Scientist: The site on this YbaB/EbfC family nucleoid-associated protein mixes charged helical side chains with greasy patches and a loop at the chain's end. How does an antibody Fv satisfy both kinds of chemistry?

The target sequence is MFEQLREVNKLRKQAAELKREMERITVEVVEGGVKIVMRGDQQVEKIEYDGEAREDLKRAFNKAVKESQKKVAQKLSGLVSGMKIPSI

The starting Fv is VH: EVQLLESGGGLVQPGGSLRLSCAASGFDIYIIGMAWVRQAPGKGLEWVSRIKADDGSTHYADSVKGRFTISRDNSKNTLYLQMNSLRAEDTAVYYCAGSSFDLLLLLLGLESDAFVHWGQGTLVTVSS VL: DIQMTQSPSSLSASVGDRVTITCRASQSIDDDLAWYQQKPGKAPKLLIYKASLLQTGVPSRFSGSGSGTEFSLTISGLQPDDFATYYCQQDNSSPFTFGQGTKVEIK

Computed backbone of the complex, before any changes:
């Protein structure tokens, strides 16, 4: 029990660090006049069309990503609880 | 199983002091964010204070800032609320609350500071 | 501070009804909104977090929606166990303010 709690805390810290490292990664893709700058966690930092920033497209894309992730979380929550993945 | 148990409530005069304790079991108190939430008789819930899991930083509602201090003692696995300069308006049931940790949610960027774990509360009455 | 305005303050409904409670934030909180149920003499219980994610063990008749400043909690097929007071709370930034509450009573 004490050992289990120490292991969960270590896993939490490792997962948080991994997440921070993913957030520091960026990639840039240019396709047909569209420029997208995206983080390693799949958050879009910038969308440009013909050199003009498109904040509306950035917001819509990031919203779609979040909604997709929520559906994944809901679908997988029953599966994950059967797998005894750490949670508190 | 996570359990939170508050103690230290009671009757105190205005201007007095009281220290509430919240004994945690089933987890290390470091793992999740901890908070105090109060409810005056017949009224709604009011967030009071929290201490973050990560860096131990503390935050307070304006109504208690400068008078209340949240702290934790990891060797005793206990959260505290030191309440000074008490006023009649501080009369309430005080709940100890904890957020959650879920690895899947963390990895999906969906972690939340919402309060999953609650104690049963301890009553603080401030009156002459 | 972010103010949370909840409506209605109370409602009466029958078993089997569909009820909706709304919560409005004074500024955008993205999806950092939680819903709690509280019965007299008991601690609150988390129902929904991140506006729409159902907490483990909560019946699927509860659902949440919204983002930004407008949110709702819906109970589809109200059960006797659902007569309680419901609170919204933002957890976007400290202080993590609550709405005033909505009391759901049996008609």
């Amino acid at each position: 029990m004490f050992e289990q709690l120490r292991e969960v805390n270590k896993l939490r810290k490792q997962a948080a660090e991994l997440k921070r490292e993913m957030e520091r990664i960026t990639v840039e893709v240019v396709e047909g006049g569209v420029k997208i700058v995206m983080r390693g966690d799949q958050q879009v930092e910038k969308i440009e069309y013909d050199g003009e920033a498109r904040e509306d497209l950035k917001r819509a894309f990031n919203k779609a990503v979040k909604e997709s992730q929520k559906k994944v979380a809901q679908k997988l929550s029953g599966l994950v609880s059967g797998m005894k993945i750490p949670s508190i | 199983e996570v359990q939170l148990l508050e103690s230290g409530g009671g009757l105190v005069q205005p201007g007095g002091s009281l220290r509430l304790s919240c004994a945690a079991s089933g987890f290390d108190i470091y793992i999740i964010g901890m908070a105090w939430v109060r409810q005056a008789p017949g009224k709604g819930l009011e967030w009071v204070s929290r201490i973050k899991a990560d860096d131990g930083s503390t935050h307070y509602a304006d109504s208690v800032k400068g008078r209340f201090t949240i702290s934790r003692d990891n060797s005793k696995n206990t959260l505290y609320l030191q309440m000074n300069s008490l006023r009649a308006e501080d009369t309430a049931v005080y709940y100890c609350a904890g957020s959650s940790f879920d690895l899947l949610l963390l990895l999906l960027g969906l972690e939340s500071d919402a309060f999953v774990h609650w104690g049963q509360g301890t009553l603080v009455t401030v009156s002459s | 501070d972010i103010q949370m305005t909840q409506s209605p303050s109370s409602l009466s409904a029958s078993v089997g009804d569909r009820v909706t409670i709304t919560c409005r934030a004074s500024q955008s909180i993205d999806d950092d909104l939680a819903w709690y149920q509280q019965k007299p003499g008991k601690a609150p219980k988390l129902l929904i977090y991140k506006a729409s994610l159902l907490q483990t063990g909560v019946p699927s008749r509860f659902s949440g929606s919204g983002s930004g400043t407008e949110f709702s909690l819906t109970i589809s097929g109200l059960q006797p166990d659902d007569f309680a007071t419901y609170y919204c709370q933002q957890d976007n930034s400290s202080p993590f303010t609550f709405g005033q509450g909505t009391k759901v009573e049996i008609k």

Colleague: We can follow it change by change, numbering sequentially along each chain. All structures and outcomes here are computed predictions, untested by experiment.

Scientist: The first trial puts histidine in place of heavy Gly109, which grazes target Lys19, and proline in place of light Asp31, which forms salt bridges with target Lys66 and Lys70. How do you rate it?

Colleague: Very harmful, by prediction, with no reliable bound structure. Proline cannot keep those salt bridges, a plausible cause, though the histidine may also contribute. The starting design remains the current lead.

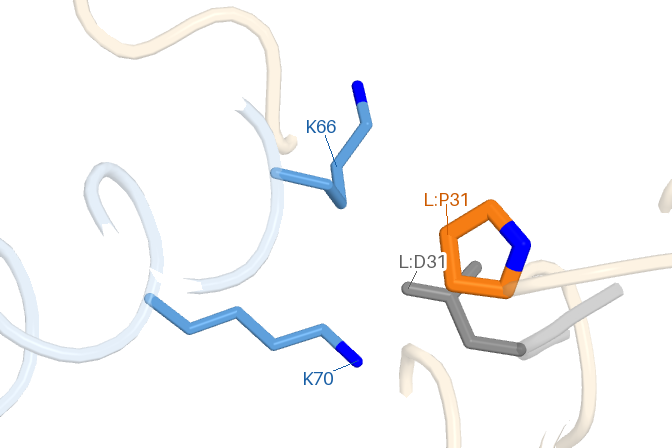
Proline in place of light Asp31 near target Lys66 and Lys70, with the old side chain gray, the new one orange and target residues blue. Throughout, dashed lines are the polar contacts of just the one model drawn; the description keeps to bonds found in a majority of the models.

Scientist: Take glycine in place of heavy Asp28, which brushes target Leu5, and phenylalanine in place of light Leu53, which rests against target Lys70 and Gln74. Does complementarity improve?

Colleague: No, predicted binding worsens sharply, and no convincing complex emerges. The ring may not fit, or glycine may loosen the heavy loop. Neither change is kept.

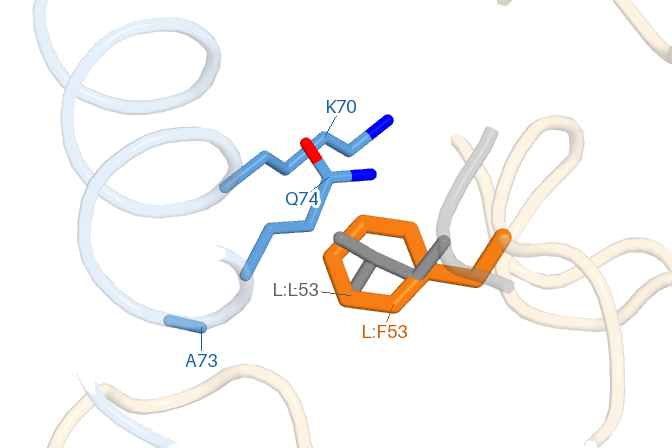
Phenylalanine in place of light Leu53, with target Lys70, Ala73 and Gln74.

Scientist: Does the hold strengthen with glutamate in place of heavy Ser100 and glutamine in place of heavy Asp102? The serine skims target Ile88, and the aspartate sits against target Ser87.

Colleague: No, modelled binding stays roughly where it was, so both are dropped. Glu100 hydrogen-bonds to target Ser87, but Gln102 makes only glancing contact, and heavy Ile31 and Ile32 lose target Ile88. Gains and losses may cancel.

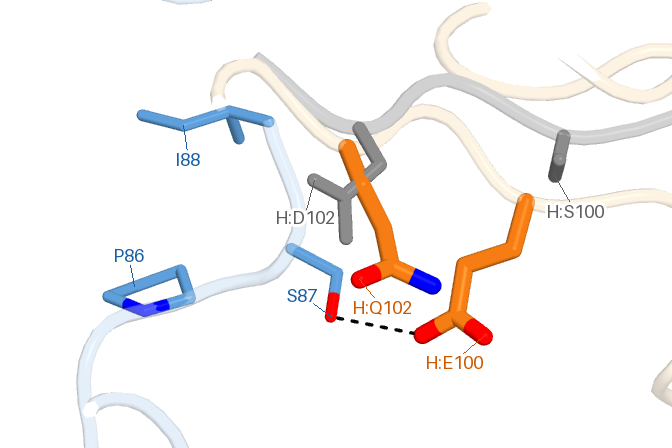
Glutamate in place of heavy Ser100 and glutamine in place of heavy Asp102, with target Pro86, Ser87 and Ile88.

Scientist: Heavy Gly26 and Asp28 lightly touch target Leu5. Heavy Ile31 contacts target Leu5, Asn9 and Ile88, with a backbone hydrogen bond to Arg12. With leucine in place of Gly26, arginine in place of Asp28 and valine in place of Ile31, does the Fv attach better?

Colleague: No, about as before in the predictions, and the current lead stands. Leu26 adds little, and Arg28 lies against target Phe2 and Leu5, while Val31 gives up Leu5 and the Arg12 bond. It looks like an even trade.

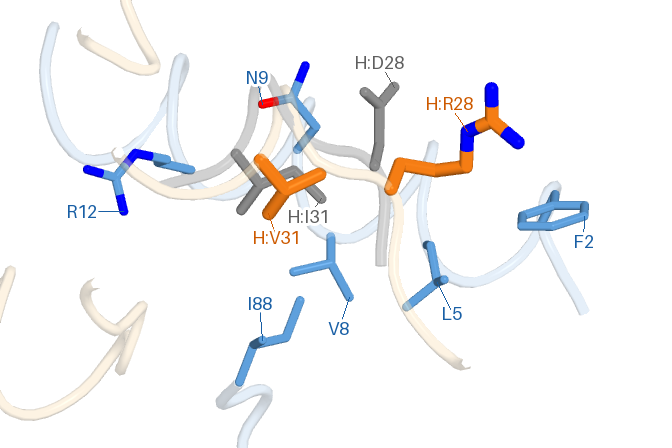
Valine in place of heavy Ile31 and arginine in place of heavy Asp28, with target Phe2, Leu5, Asn9, Arg12 and Ile88.

Scientist: Consider tyrosine in place of both heavy Leu103, whose backbone hydrogen-bonds to that of target Pro86, and heavy Leu106, which touches target Ala15. Is binding more or less avid?

Colleague: Equally avid, as computed, so neither is kept. Tyr103 reaches target Leu11, Ala15 and Ile85, and Tyr106 covers Ala15, Ala16 and Lys19. The Pro86 backbone bond disappears, however, perhaps offsetting the extra packing.

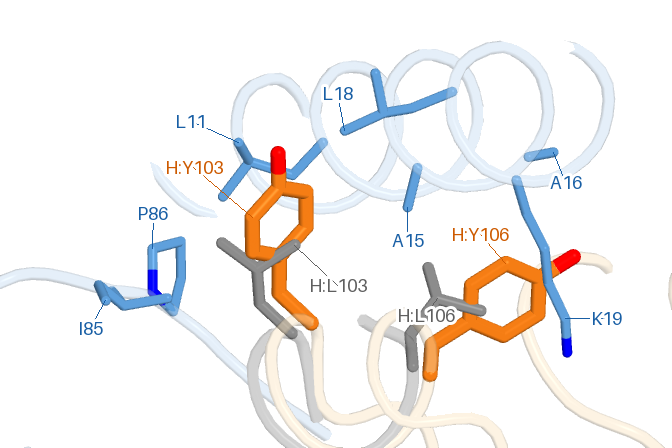
Tyrosine in place of heavy Leu103 and Leu106, with target Leu11, Ala15, Ala16, Lys19, Ile85 and Pro86.

Scientist: What does threonine in place of light Leu53, the neighbor of target Lys70 and Gln74, do on its own?

Colleague: It severely impairs predicted binding, leaves no trustworthy pose and is discarded. Leucine probably covers the hydrocarbon stretches of those side chains in a way that short, polar threonine cannot. The earlier phenylalanine result hints that shape matters too.

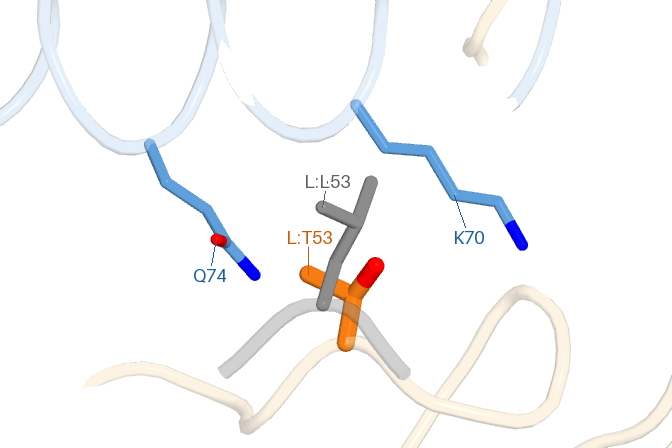
Threonine in place of light Leu53, with target Lys70 and Gln74.

Scientist: How do you rate serine in place of heavy Tyr30, which grazes target Arg12, with alanine in place of heavy Ile31, which contacts target Leu5, Asn9, Arg12 and Ile88?

Colleague: Beneficial, the predictions say, and this becomes the current lead. Ser30 touches the target only lightly, while Ala31 keeps Asn9 and the backbone bond to Arg12. Heavy Asp28 now hydrogen-bonds to target Asn9. Smaller side chains may let the loop settle better, though neither change can be credited alone.

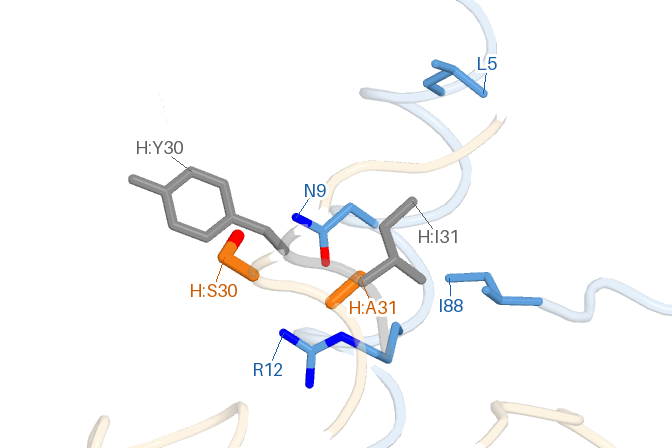
Alanine in place of heavy Ile31 and serine in place of heavy Tyr30, with target Leu5, Asn9, Arg12 and Ile88.

Scientist: Now take isoleucine in place of heavy Ala31, glutamate in place of heavy Ile32 and asparagine in place of heavy Leu108. Ala31 meets target Asn9 and Arg12, Ile32 meets Ile88, and Leu108 meets Gln69, Val72 and Ala73. Is the fit better?

Colleague: No, modelled binding is far worse, with no dependable pose, and all three are dropped. The starting design tolerates Ile31, so suspicion falls on the polar residues introduced at greasy contacts.

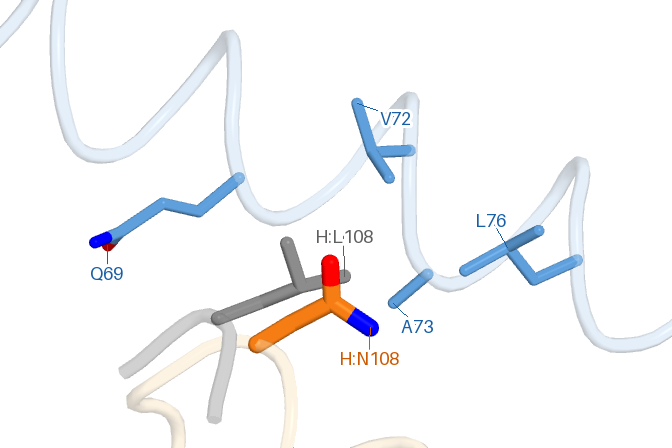
Asparagine in place of heavy Leu108, with target Gln69, Val72, Ala73 and Leu76.

Scientist: Does the hold strengthen with tyrosine in place of heavy Ser100, beside target Ile88, and histidine in place of heavy Leu103, which nestles against and backbone-bonds to target Pro86?

Colleague: No, predicted binding gets weaker, and the current lead stands. Tyr100 still only skims Ile88, and His103 loses Pro86 and merely brushes target Ala15. Heavy Asp28, Ala31 and Ile32 also lose packing. Unlike tyrosine there, histidine seems to offer little in exchange for the backbone bond.

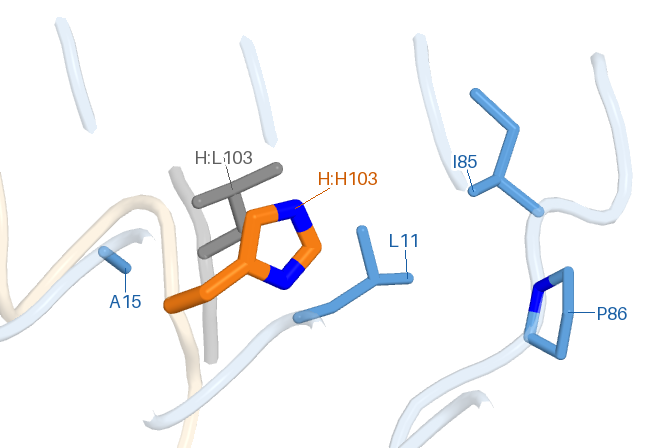
Histidine in place of heavy Leu103, with target Leu11, Ala15, Ile85 and Pro86.

Scientist: Suppose we have tyrosine in place of heavy Asp102, phenylalanine in place of heavy Leu108 and threonine in place of light Ser52. Asp102 touches target Ser87, Leu108 touches Gln69, Val72 and Ala73, and Ser52 hydrogen-bonds to Lys70. Does it attach better?

Colleague: No, it is predicted to attach less well, so none is kept. Thr52 preserves the hydrogen bond, but Tyr102 shifts to target Val80 and Ser81, and Phe108 loses Ala73. Heavy Phe27 and Ile32 let go of target Ile88, suggesting that the added bulk disturbs the seating.

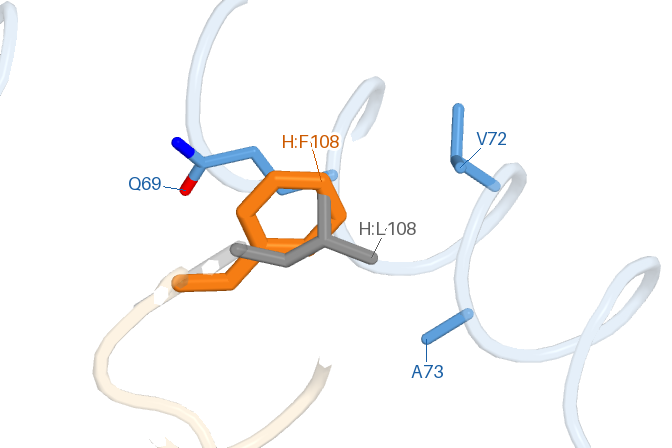
Phenylalanine in place of heavy Leu108, with target Gln69, Val72 and Ala73.

Scientist: Heavy Glu111 forms a salt bridge with target Lys19, and light Leu53 lies on target Lys70 and Gln74. With glutamine in place of Glu111 and valine in place of Leu53, is binding more or less avid?

Colleague: Far less avid, as computed, with no credible pose, so both are dropped. Valine is short and branched like threonine, which may be enough to explain it. The cost of neutralizing Glu111 cannot be separated out.

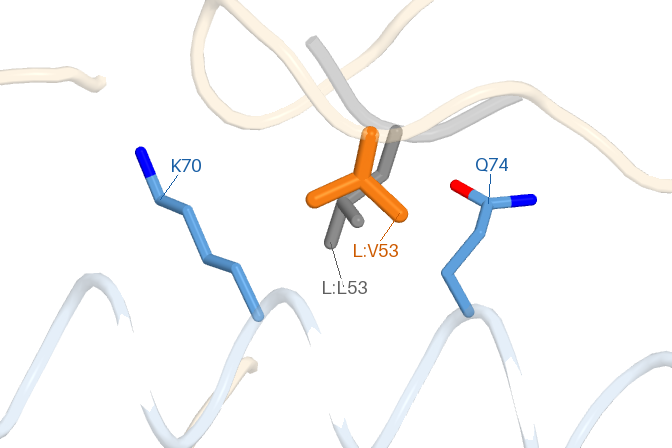
Valine in place of light Leu53, with target Lys70 and Gln74.

Scientist: What does asparagine in place of heavy Asp102, against target Ser87, do to binding?

Colleague: It enhances predicted binding and joins the current lead. Asn102 keeps Ser87, and heavy Ala31 gains packing against target Arg12, so the contacts explain little. Shedding the charge while keeping the size may suit this spot. Glutamine and tyrosine are also neutral, but they are larger and come with other changes.

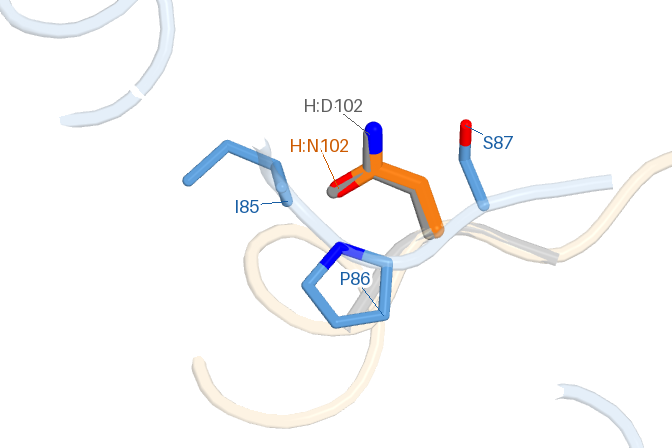
Asparagine in place of heavy Asp102, with target Ile85, Pro86 and Ser87.

Scientist: How do you rate phenylalanine in place of both heavy Leu104, which touches target Leu76, and heavy Leu107, which has no consistent partner?

Colleague: Beneficial, by prediction, and both enter the current lead. Phe104 contacts target Val72, Ala73 and Val80, while Phe107 reaches Ala15, Leu18 and Met22. The rings probably cover hydrophobic helix surface that the leucines leave open, though their separate shares are unknown.

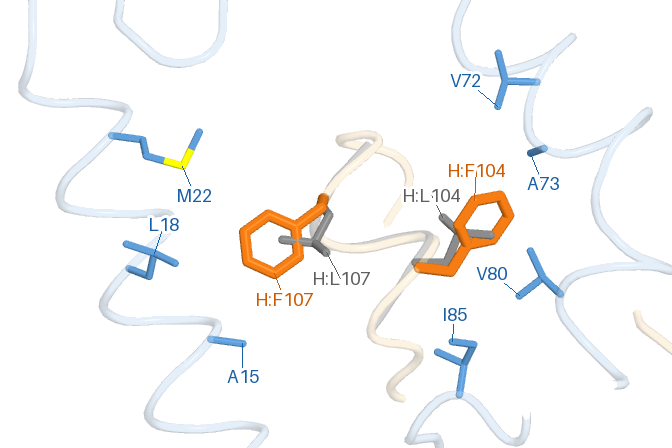
Phenylalanine in place of heavy Leu104 and Leu107, with target Ala15, Leu18, Met22, Val72, Ala73 and Val80.

Scientist: Does complementarity improve with threonine in place of heavy Ala53, which grazes target Arg12, and phenylalanine in place of heavy Leu106, which touches target Ala15?

Colleague: No, modelled binding is essentially unchanged, and neither is carried forward. Thr53 still only grazes Arg12. Phe106 spreads over target Ala15, Ala16 and Lys19, but heavy Phe101 loses target Pro86 and Ser87, possibly cancelling the gain.

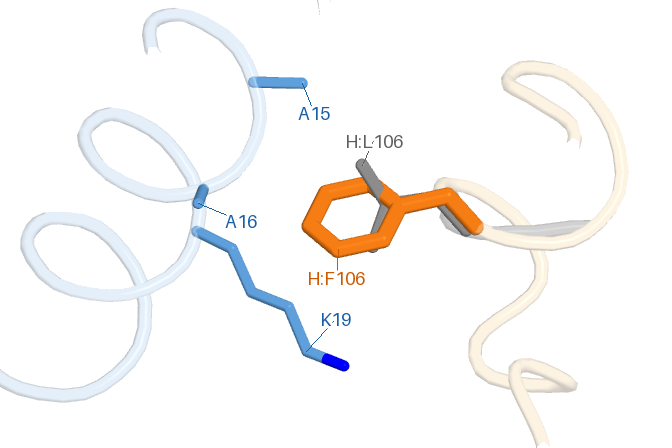
Phenylalanine in place of heavy Leu106, with target Ala15, Ala16 and Lys19.

Scientist: Take phenylalanine in place of heavy Leu106, asparagine in place of heavy Gly109 and isoleucine in place of heavy Leu110. Leu106 touches target Ala15, Gly109 brushes Lys19, and Leu110 lies against Gln69 and Lys70. Does the hold strengthen?

Colleague: Yes, predicted binding strengthens, and all three join the current lead. Phe106 covers the same patch and adds a backbone hydrogen bond to target Lys19, which Asn109 also hydrogen-bonds. Ile110 makes only light contact, and heavy Phe101 again loses target Pro86 and Ser87. Since earlier rings at 106 bring no net gain, the bonding around Lys19 may be the difference, but no change is isolated.

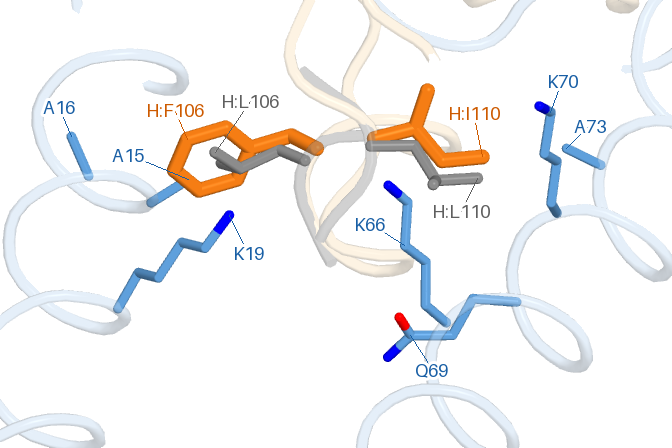
Phenylalanine in place of heavy Leu106 and isoleucine in place of heavy Leu110, with target Ala15, Ala16, Lys19, Gln69, Lys70 and Ala73.

Scientist: With tyrosine in place of both light Asn92 and light Phe96, neither in regular contact with the target, does it attach better?

Colleague: No, about as before in the predictions, so both are dropped. Neither tyrosine engages the target, which probably explains the small effect, though heavy Phe104 loses target Ile85.

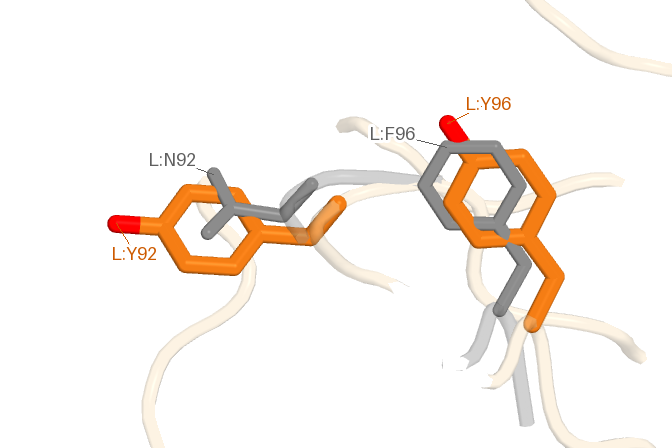
Tyrosine in place of light Asn92 and Phe96, with no target residue near enough to draw.

Scientist: Which design comes out best overall?

Colleague: The current lead, predicted to bind far better than the start, with a confidently modelled interface. It carries heavy Ser30, Ala31, Asn102, Phe104, Phe106, Phe107, Asn109 and Ile110, and the original light chain.

Its sequence is VH: EVQLLESGGGLVQPGGSLRLSCAASGFDISAIGMAWVRQAPGKGLEWVSRIKADDGSTHYADSVKGRFTISRDNSKNTLYLQMNSLRAEDTAVYYCAGSSFNLFLFFLNIESDAFVHWGQGTLVTVSS VL: DIQMTQSPSSLSASVGDRVTITCRASQSIDDDLAWYQQKPGKAPKLLIYKASLLQTGVPSRFSGSGSGTEFSLTISGLQPDDFATYYCQQDNSSPFTFGQGTKVEIK

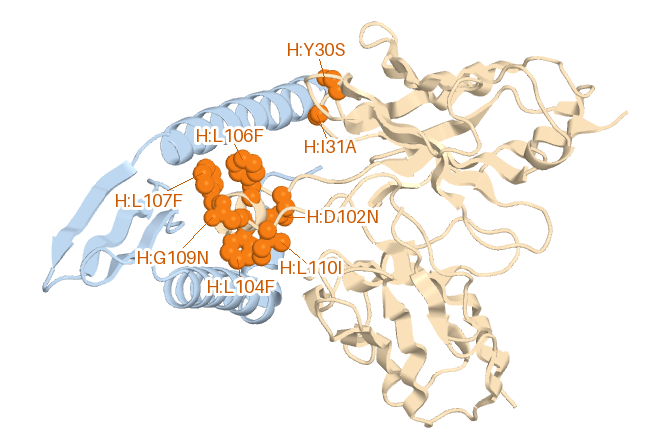
The whole final complex, with the target pale blue, the binder pale orange and side chains that differ from the start as orange spheres.

Scientist: So what does this target want from a binder?

Colleague: The predictions favor a hydrophobic third heavy-chain loop, with phenylalanines at 104 and 107 on the greasy helix faces and leucine at 108. Heavy Phe101 and Leu103 pair backbones with target Ile88 and Pro86, while heavy Phe27 and Ile32 cover Ile88. Small residues suit heavy 30 and 31 together, and asparagine suits heavy 102.

Around that core, the favored design meets positive charges with acids: heavy Asp54 for target Arg12, heavy Glu111 for Lys19, and light Asp30 and Asp31 for the Lys66 and Lys70 patch. Heavy Phe106 and Asn109 add hydrogen bonds to target Lys19.

The clearest predicted warning is to keep leucine at light 53. Less certainly, because those changes come in combinations, the predictions argue against removing the salt bridges, putting polar residues at heavy 32 or 108, or adding rings that displace existing contacts.